Designing a minibinder against an HTH marR-type domain-containing protein

The target is an HTH marR-type domain-containing protein.

Target sequence: MTSRKEELRKVTYGTFSLTQEFRKIQALRKDYDRTAFDILILISSRKRMRPSDIAAALQLNPSSITRRMQALLQEGLVSAEIDPSDQRSSLIALTQNGEEALERYFVRSVDTNDRLLENWSDEELKAFASMLSRYSEALKGWRLGQHPEQKEK

Starting binder sequence: SREDLEEFIEFAREFAADPEADDDDRELFRIILEAVDEGRSDAEIRRMGRSVLRGVARGTPEGRRLLRALA

The two are predicted to dock like this:
């Protein structure tokens, strides 16, 4: 068994452990619905989206999307807008309140990481941020290769 | 008013059932109607309605009237 194979096992276990920890955090903090914020992040990155495109991009069952959309609509974080390219239909966009809610979410997430990583050197933090981004892009590339007509920008 | 909300709900049911309406717009109303069927509060339904009516049916007099009525 090679040293490389041992490091790959550490990566595999590490990502599994990370996923489980995020699930525990979500169950503990019901007032921070991660899926609802994933919807806001998605819309923010694409500016405006059809409801059907939101569901497809997140690959969640319809009832899970419906519940989160109800919350976002009633809180005024998203709203419908006329599609300028097809005025018979609507796109979903963030409201100003939605943009502010997403910013608060990111600020709180950065603050949490500051505490979690307080004993890390600046060099360690920079390396981790770089390696995490590289791994995320590699995983995204692998997933998109499973579906040849992927892509959004 | 409660009467305005009931009018909006009736409009939403008719719109969601209309096969000539855009499927994504119909889906937005189905999302609201599910909240109605679950017994969510009138205030929550009004806020959902305002969020949807800012785009859906915005170009029609009825949609604009209902948006104002739910304010």
């Amino acid at each position: 068994m090679t040293s490389r194979k041992e490091e790959l096992r550490k990566v595999t276990y590490g990502t599994f452990s990370l996923t489980q920890e995020f699930r525990k955090i979500q169950a503990l903090r019901k007032d921070y619905d991660r899926t609802a914020f994933d919807i806001l992040i998605l819309i923010s990155s694409r500016k405006r989206m059809r409801p059907s495109d939101i569901a497809a991009a997140l690959q969640l069952n319809p009832s899970s999307i419906t519940r989160r959309m109800q919350a976002l609509l009633q809180e005024g974080l998203v709203s419908a807008e006329i599609d300028p390219s097809d005025q018979r239909s609507s796109l979903i966009a963030l409201t100003q309140n939605g943009e502010e809610a997403l910013e608060r979410y990111f600020v709180r997430s950065v603050d949490t990481n500051d505490r979690l990583l307080e004993n890390w050197s600046d060099e360690e933090l920079k390396a981790f941020a770089s390696m995490l981004s590289r791994y995320s892009e590699a995983l995204k590339g692998w997933r998109l290769g499973q579906h040849p007509e992927q892509k959004e920008k | 008013s409660r009467e305005d909300l009931e009018e909006f709900i009736e409009f939403a049911r008719e719109f969601a059932a209309d096969p000539e309406a855009d499927d994504d717009d119909r889906e937005l109303f189905r999302i609201i109607l599910e909240a109605v069927d679950e017994g969510r509060s009138d205030a929550e339904i009004r806020r959902m309605g305002r969020s949807v009516l800012r785009g859906v049916a915005r170009g029609t007099p009825e949609g604009r009237r209902l948006l104002r009525a739910l304010a």

All structures and binding effects described here are computed predictions that experiments would have to confirm.

The first candidate mutates the starting binder, our initial reference, from D to H at position 24, M to Y at 48 and R to N at 54. It comes out far behind in the prediction, with no reliable binding pose. In the reference, binder D24 forms a salt bridge with target R50 and hydrogen bonds to target S52, while binder M48 rests against target Q70, L73 and Q74. Histidine gives up the negative charge, and tyrosine may fit less easily than flexible methionine.

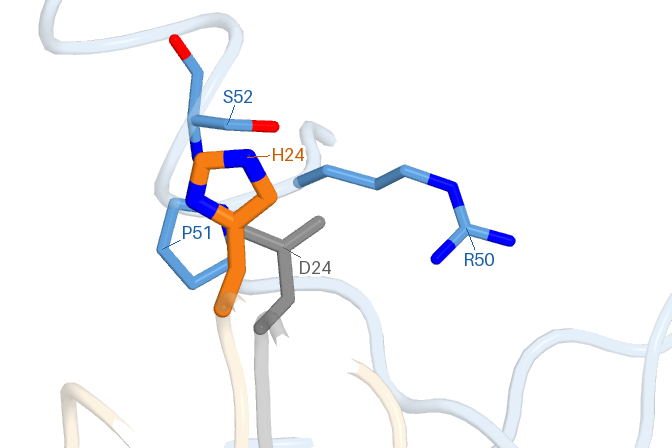
D to H at binder position 24 is overlaid on the reference pose, with the old side chain gray, the new one orange and target R50, P51 and S52 blue. The close-ups each come from a single predicted structure, whose polar contacts are dashed; the text counts only contacts that most of the models share.

Changing S to L at position 51 and G to A at 55 is predicted to destabilize the complex greatly. Both original residues make backbone hydrogen bonds with the backbone of target A80. Such a close approach may leave little room for larger side chains.

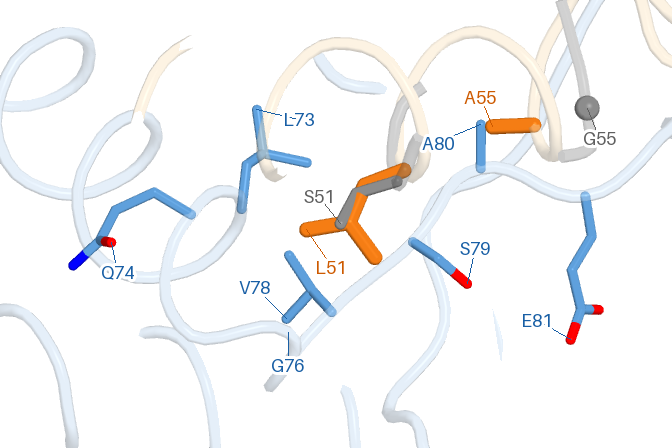
S to L at 51 and G to A at 55 are placed on the reference pose near target L73, S79 and A80.

The next candidate combines A to Q at position 35, E to S at 44 and G to H at 55, and falls far behind in the prediction. Binder A35 and E44 originally lie against target Q70 and Q74, respectively. The new pose is uncertain, but a histidine ring could crowd the loop where glycine meets target A80.

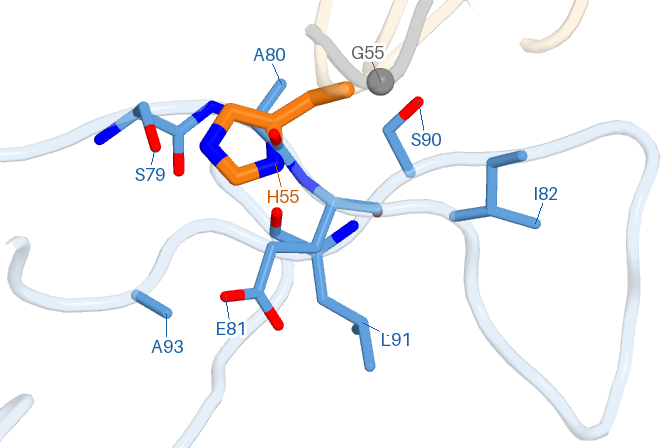
G to H at 55 is overlaid on the reference pose beside target A80, E81, I82 and S90.

With I to V at position 32, R to E at 47 and G to A at 55, the predicted complex is strongly destabilized and has no dependable pose. Binder I32 has no lasting target contact, but binder R47 hydrogen bonds to target Q74, including its backbone. Glutamate cannot donate such bonds, and losing the glycine may also matter.

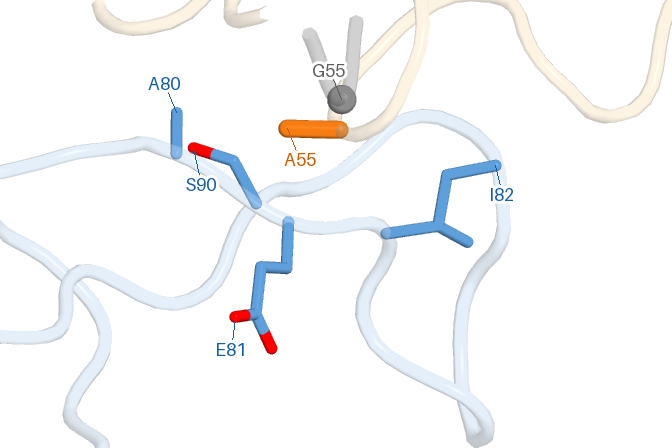
G to A at 55 appears with target A80, E81, I82 and S90.

Mutating D to P at position 25, E to D at 27 and R to Y at 40 puts the candidate behind in the prediction. Binder D25 hydrogen bonds to target S90, which proline only grazes. The shorter D27 loses a faint contact with target T66, and Y40 leans on target Q70 where arginine made a hydrogen bond. Binder D24 also loses its bonds to target S52, suggesting a disturbance at the start of the binder's second helix.

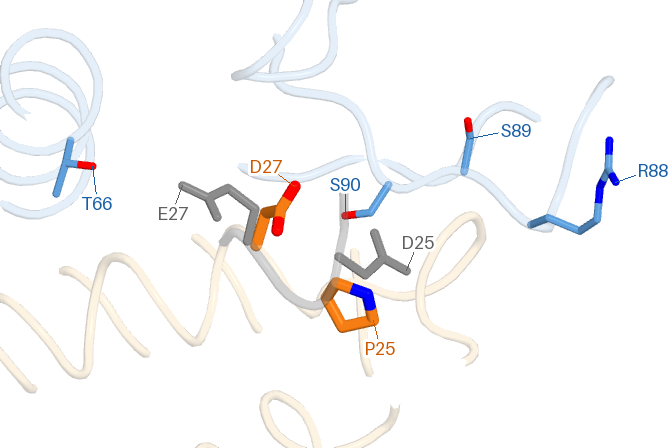
D to P at 25 and E to D at 27 are shown with target T66, R88, S89 and S90.

A candidate with E to W at position 44 and S to V at 51 is predicted to destabilize the complex severely. The reference residues, both in the third helix, touch target Q74 and the L73/S79 patch, respectively. Branched valine may be awkward so close to the target, although without a trustworthy pose the bulky tryptophan cannot be excluded.

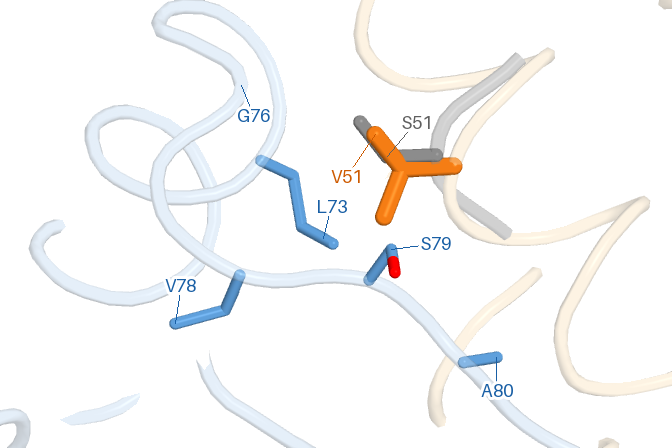
S to V at 51 is set on the reference pose among target L73, V78, S79 and A80.

Pairing A to H at position 21 with S to A at 51 brings the candidate out ahead in the prediction. Position 21 makes no persistent target contact before or after. Binder A51 gives up serine's hydrogen bond to the backbone of target L73, yet still fits against target L73 and S79 and keeps the backbone bond to target A80. Alanine's small size and preference for helices may explain the gain, though neither mutation is tested alone. Both carry forward into the new reference.

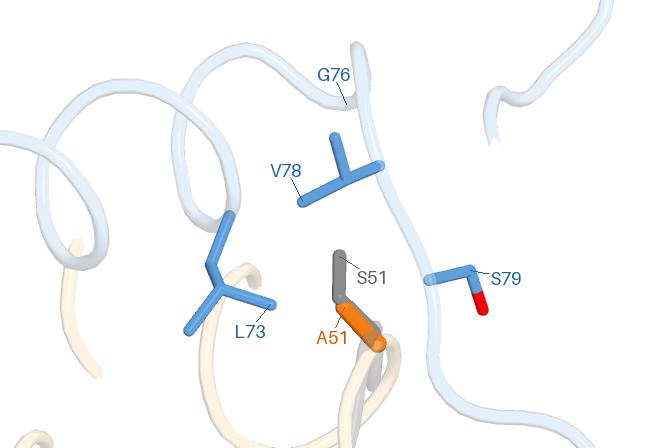
S to A at 51 is shown beside target L73, G76, V78 and S79.

The combination of A to S at position 51, G to A at 55 and G to A at 63 comes out far behind in the prediction, and cannot be placed reliably. Binder G63 has no regular target contact, and serine at 51 allowed a defined interface earlier. Suspicion therefore falls on the methyl group added at 55, beside target A80.

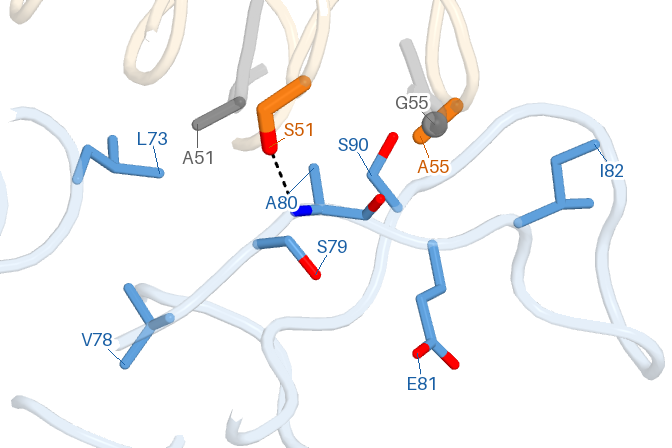
A to S at 51 and G to A at 55 appear with target L73, S79, A80 and I82.

Strong destabilization is predicted for the preceding mutations, so the next candidate starts from the same reference, changing D to L at position 24, D to N at 25 and A to G at 51. It lands far behind in the prediction, with an unresolved pose. Leucine cannot reproduce aspartate's side-chain hydrogen bonds to target S52, and glycine removes the methyl group facing target L73 and S79. Asparagine could in principle still bond to target S90.

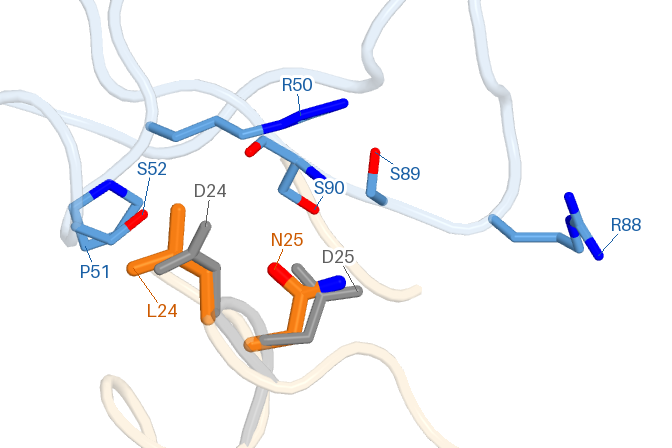
D to L at 24 and D to N at 25 are overlaid on the reference pose near target R50, S52, S89 and S90.

Changing L to S at position 28 and A to T at 51 is predicted to destabilize the complex greatly. Binder L28 covers a hydrophobic patch formed by target P51 and I92. No clear pose emerges, but small, polar serine would probably leave that patch poorly filled, while threonine adds a branch near the target backbone.

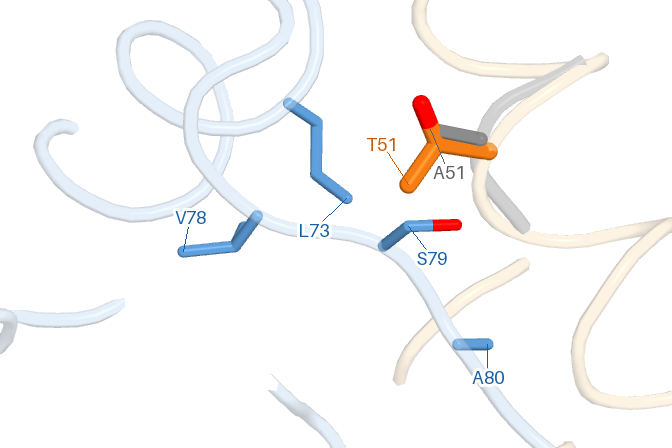
A to T at 51 is placed on the reference pose beside target L73, V78, S79 and A80.

Next come D to E at position 24 and P to E at 61, which leave the candidate far behind in the prediction and its placement uncertain. Binder P61 makes no sustained target contact. Glutamate at 24 keeps the charge, so its extra length may suit target R50, P51 and S52 less well, though an indirect effect from position 61 is possible.

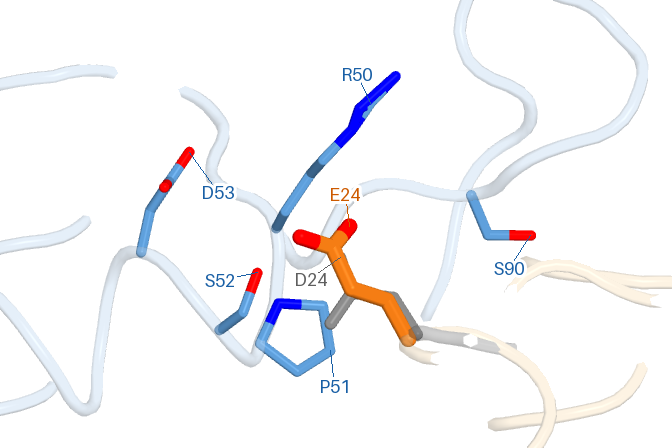
D to E at 24 is set on the reference pose with target R50, P51 and S52.

Together, D to N at position 25, R to A at 40 and V to A at 56 are predicted to stabilize the complex. Binder N25 keeps a hydrogen bond to target S90 and bonds to the backbone of target R88 in place of that of S90. Binder A56 retains the backbone bond to target S90 and newly nestles against target R88 and S89, perhaps because a smaller side chain lets the loops approach. Position 40 loses its hydrogen bond to target Q70, while binder E27 gains one to target T66. The individual contributions cannot be separated, and all three mutations join the reference.

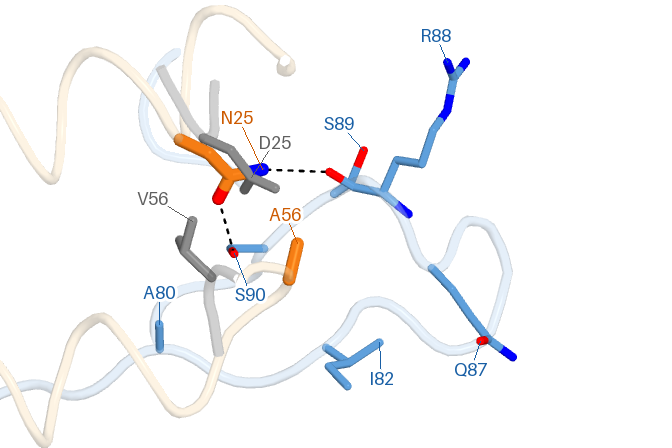
V to A at 56 and D to N at 25 are shown with target I82, R88, S89 and S90.

A candidate carrying E to H at position 27, R to K at 47 and G to P at 55 comes out far behind in the prediction. Binder H27 still bonds to target T66, but K47 loses arginine's hydrogen bond to the backbone of target Q74. Proline presses on target A80, E81 and I82, which glycine now only brushes, while binder A56 loses contact with target R88 and S89. The added packing may come at the cost of a favorable loop shape.

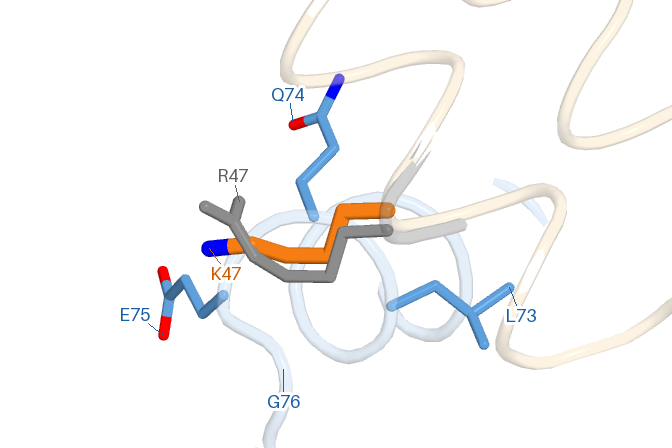
R to K at 47 appears beside target L73, Q74, E75 and G76.

Mutating D to T at position 24, A to K at 51 and V to L at 52 is predicted to destabilize the complex severely, leaving no credible pose. Threonine cannot keep the salt bridge to target R50. Lysine and leucine add bulk where binder A51 meets target S79 and binder V52 meets target L73, possibly pushing the third helix away.

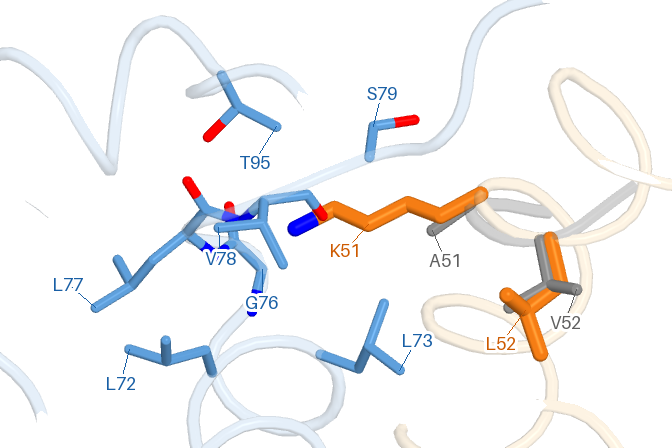
A to K at 51 and V to L at 52 are overlaid on the reference pose near target L73, V78 and S79.

With N to H at position 25, G to E at 55 and A to L at 56, the candidate trails far behind in the prediction. All three side chains grow near target R88, S89 and S90, where binder N25 supplies hydrogen bonds and binder A56 fits closely. Crowding is plausible, although the modelled pose is too uncertain to show it.

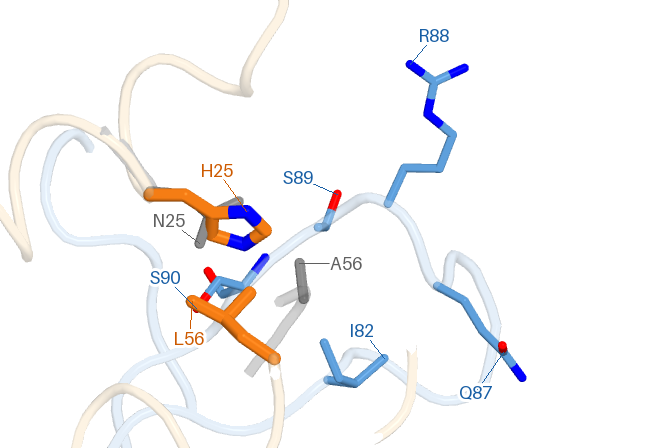
N to H at 25 and A to L at 56 are shown with target Q87, R88, S89 and S90.

Introducing A to N at position 35 and V to N at 52 strongly destabilizes the predicted complex, and no settled arrangement is found. The original nonpolar side chains rest on target Q70 and L73, respectively. Burying an amide against leucine would probably cost hydrogen bonds to water without replacing them.

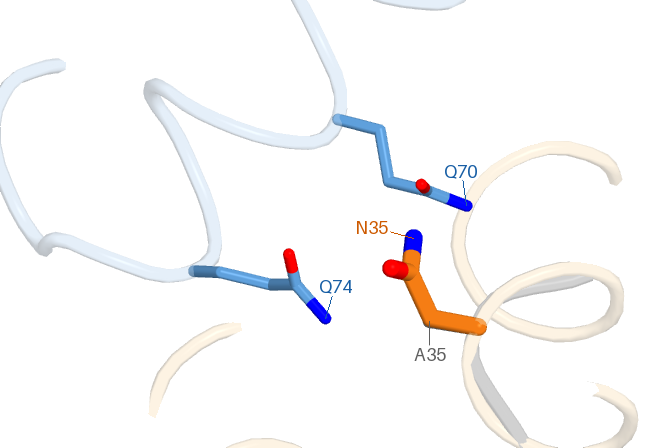
A to N at 35 is placed on the reference pose beside target Q70 and Q74.

Another candidate changes L to Q at position 28, A to N at 40 and E to I at 44. It comes out far behind in the prediction, without a reliable pose. Binder A40 and E44 only skim target Q74, so the likelier cause is a polar residue facing target P51 and I92, consistent with the earlier serine at 28.

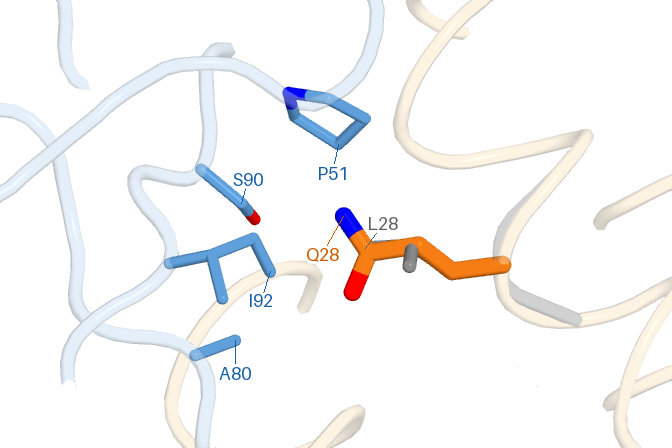
L to Q at 28 is set on the reference pose among target P51, A80, S90 and I92.

Combining D to E at position 24 with E to D at 38 is predicted to destabilize the complex greatly. Binder E24 preserves the salt bridge to target R50 and the hydrogen bonds to target S52, but the shorter D38 loses glutamate's salt bridge to target R67. Binder L28 also parts from target P51, and binder A56 from target R88 and S89. Both charges are conserved, so side-chain reach appears to matter.

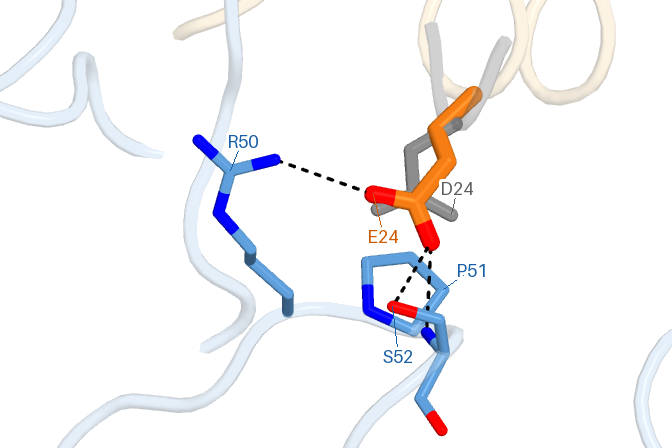
D to E at 24 appears with target R50, P51 and S52.

The best design overall carries A to H at position 21, D to N at 25, R to A at 40, S to A at 51 and V to A at 56. It comes out far ahead of the starting binder in the prediction, with a confidently modelled interface.

Final binder sequence: SREDLEEFIEFAREFAADPEHDDDNRELFRIILEAVDEGASDAEIRRMGRAVLRGAARGTPEGRRLLRALA

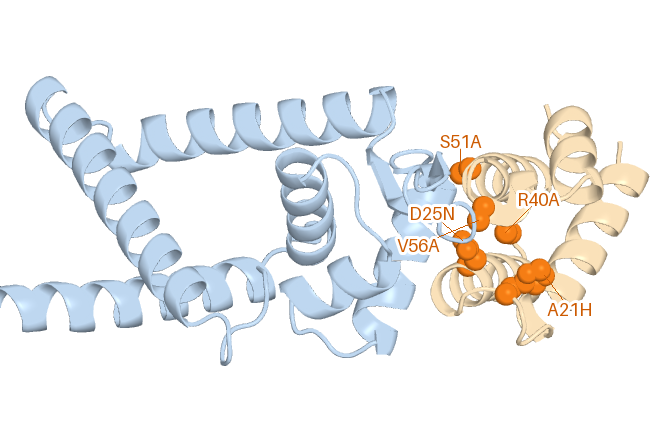
The whole final complex shows the target in pale blue, the binder in pale orange and the side chains that differ from the start as orange spheres.

Against this target, the predictions favor a second helix with a hydrophobic center and polar ends. Binder L28 covers target P51 and I92, binder I31 lies against target T66, M69 and Q70, and binder A35 meets target Q70. Around them, the preferred residues are aspartate at 24 for target R50 and S52, asparagine at 25 for target R88 and S90, and glutamates at 27 and 38 for target T66 and R67.

Along the third helix and following loop, the predictions favor arginine at 47 to bond with the backbone of target Q74, and nonpolar residues at 48 and 52 to cover target L73. Where the backbones come close, they favor small residues: alanine at 51, glycine at 55 and alanine at 56. Because every candidate combines mutations, these preferences are inferences. They argue against replacing binder D24 or G55, shortening binder E38, placing polar side chains at 28 or 52, and putting anything bulky or branched at 51.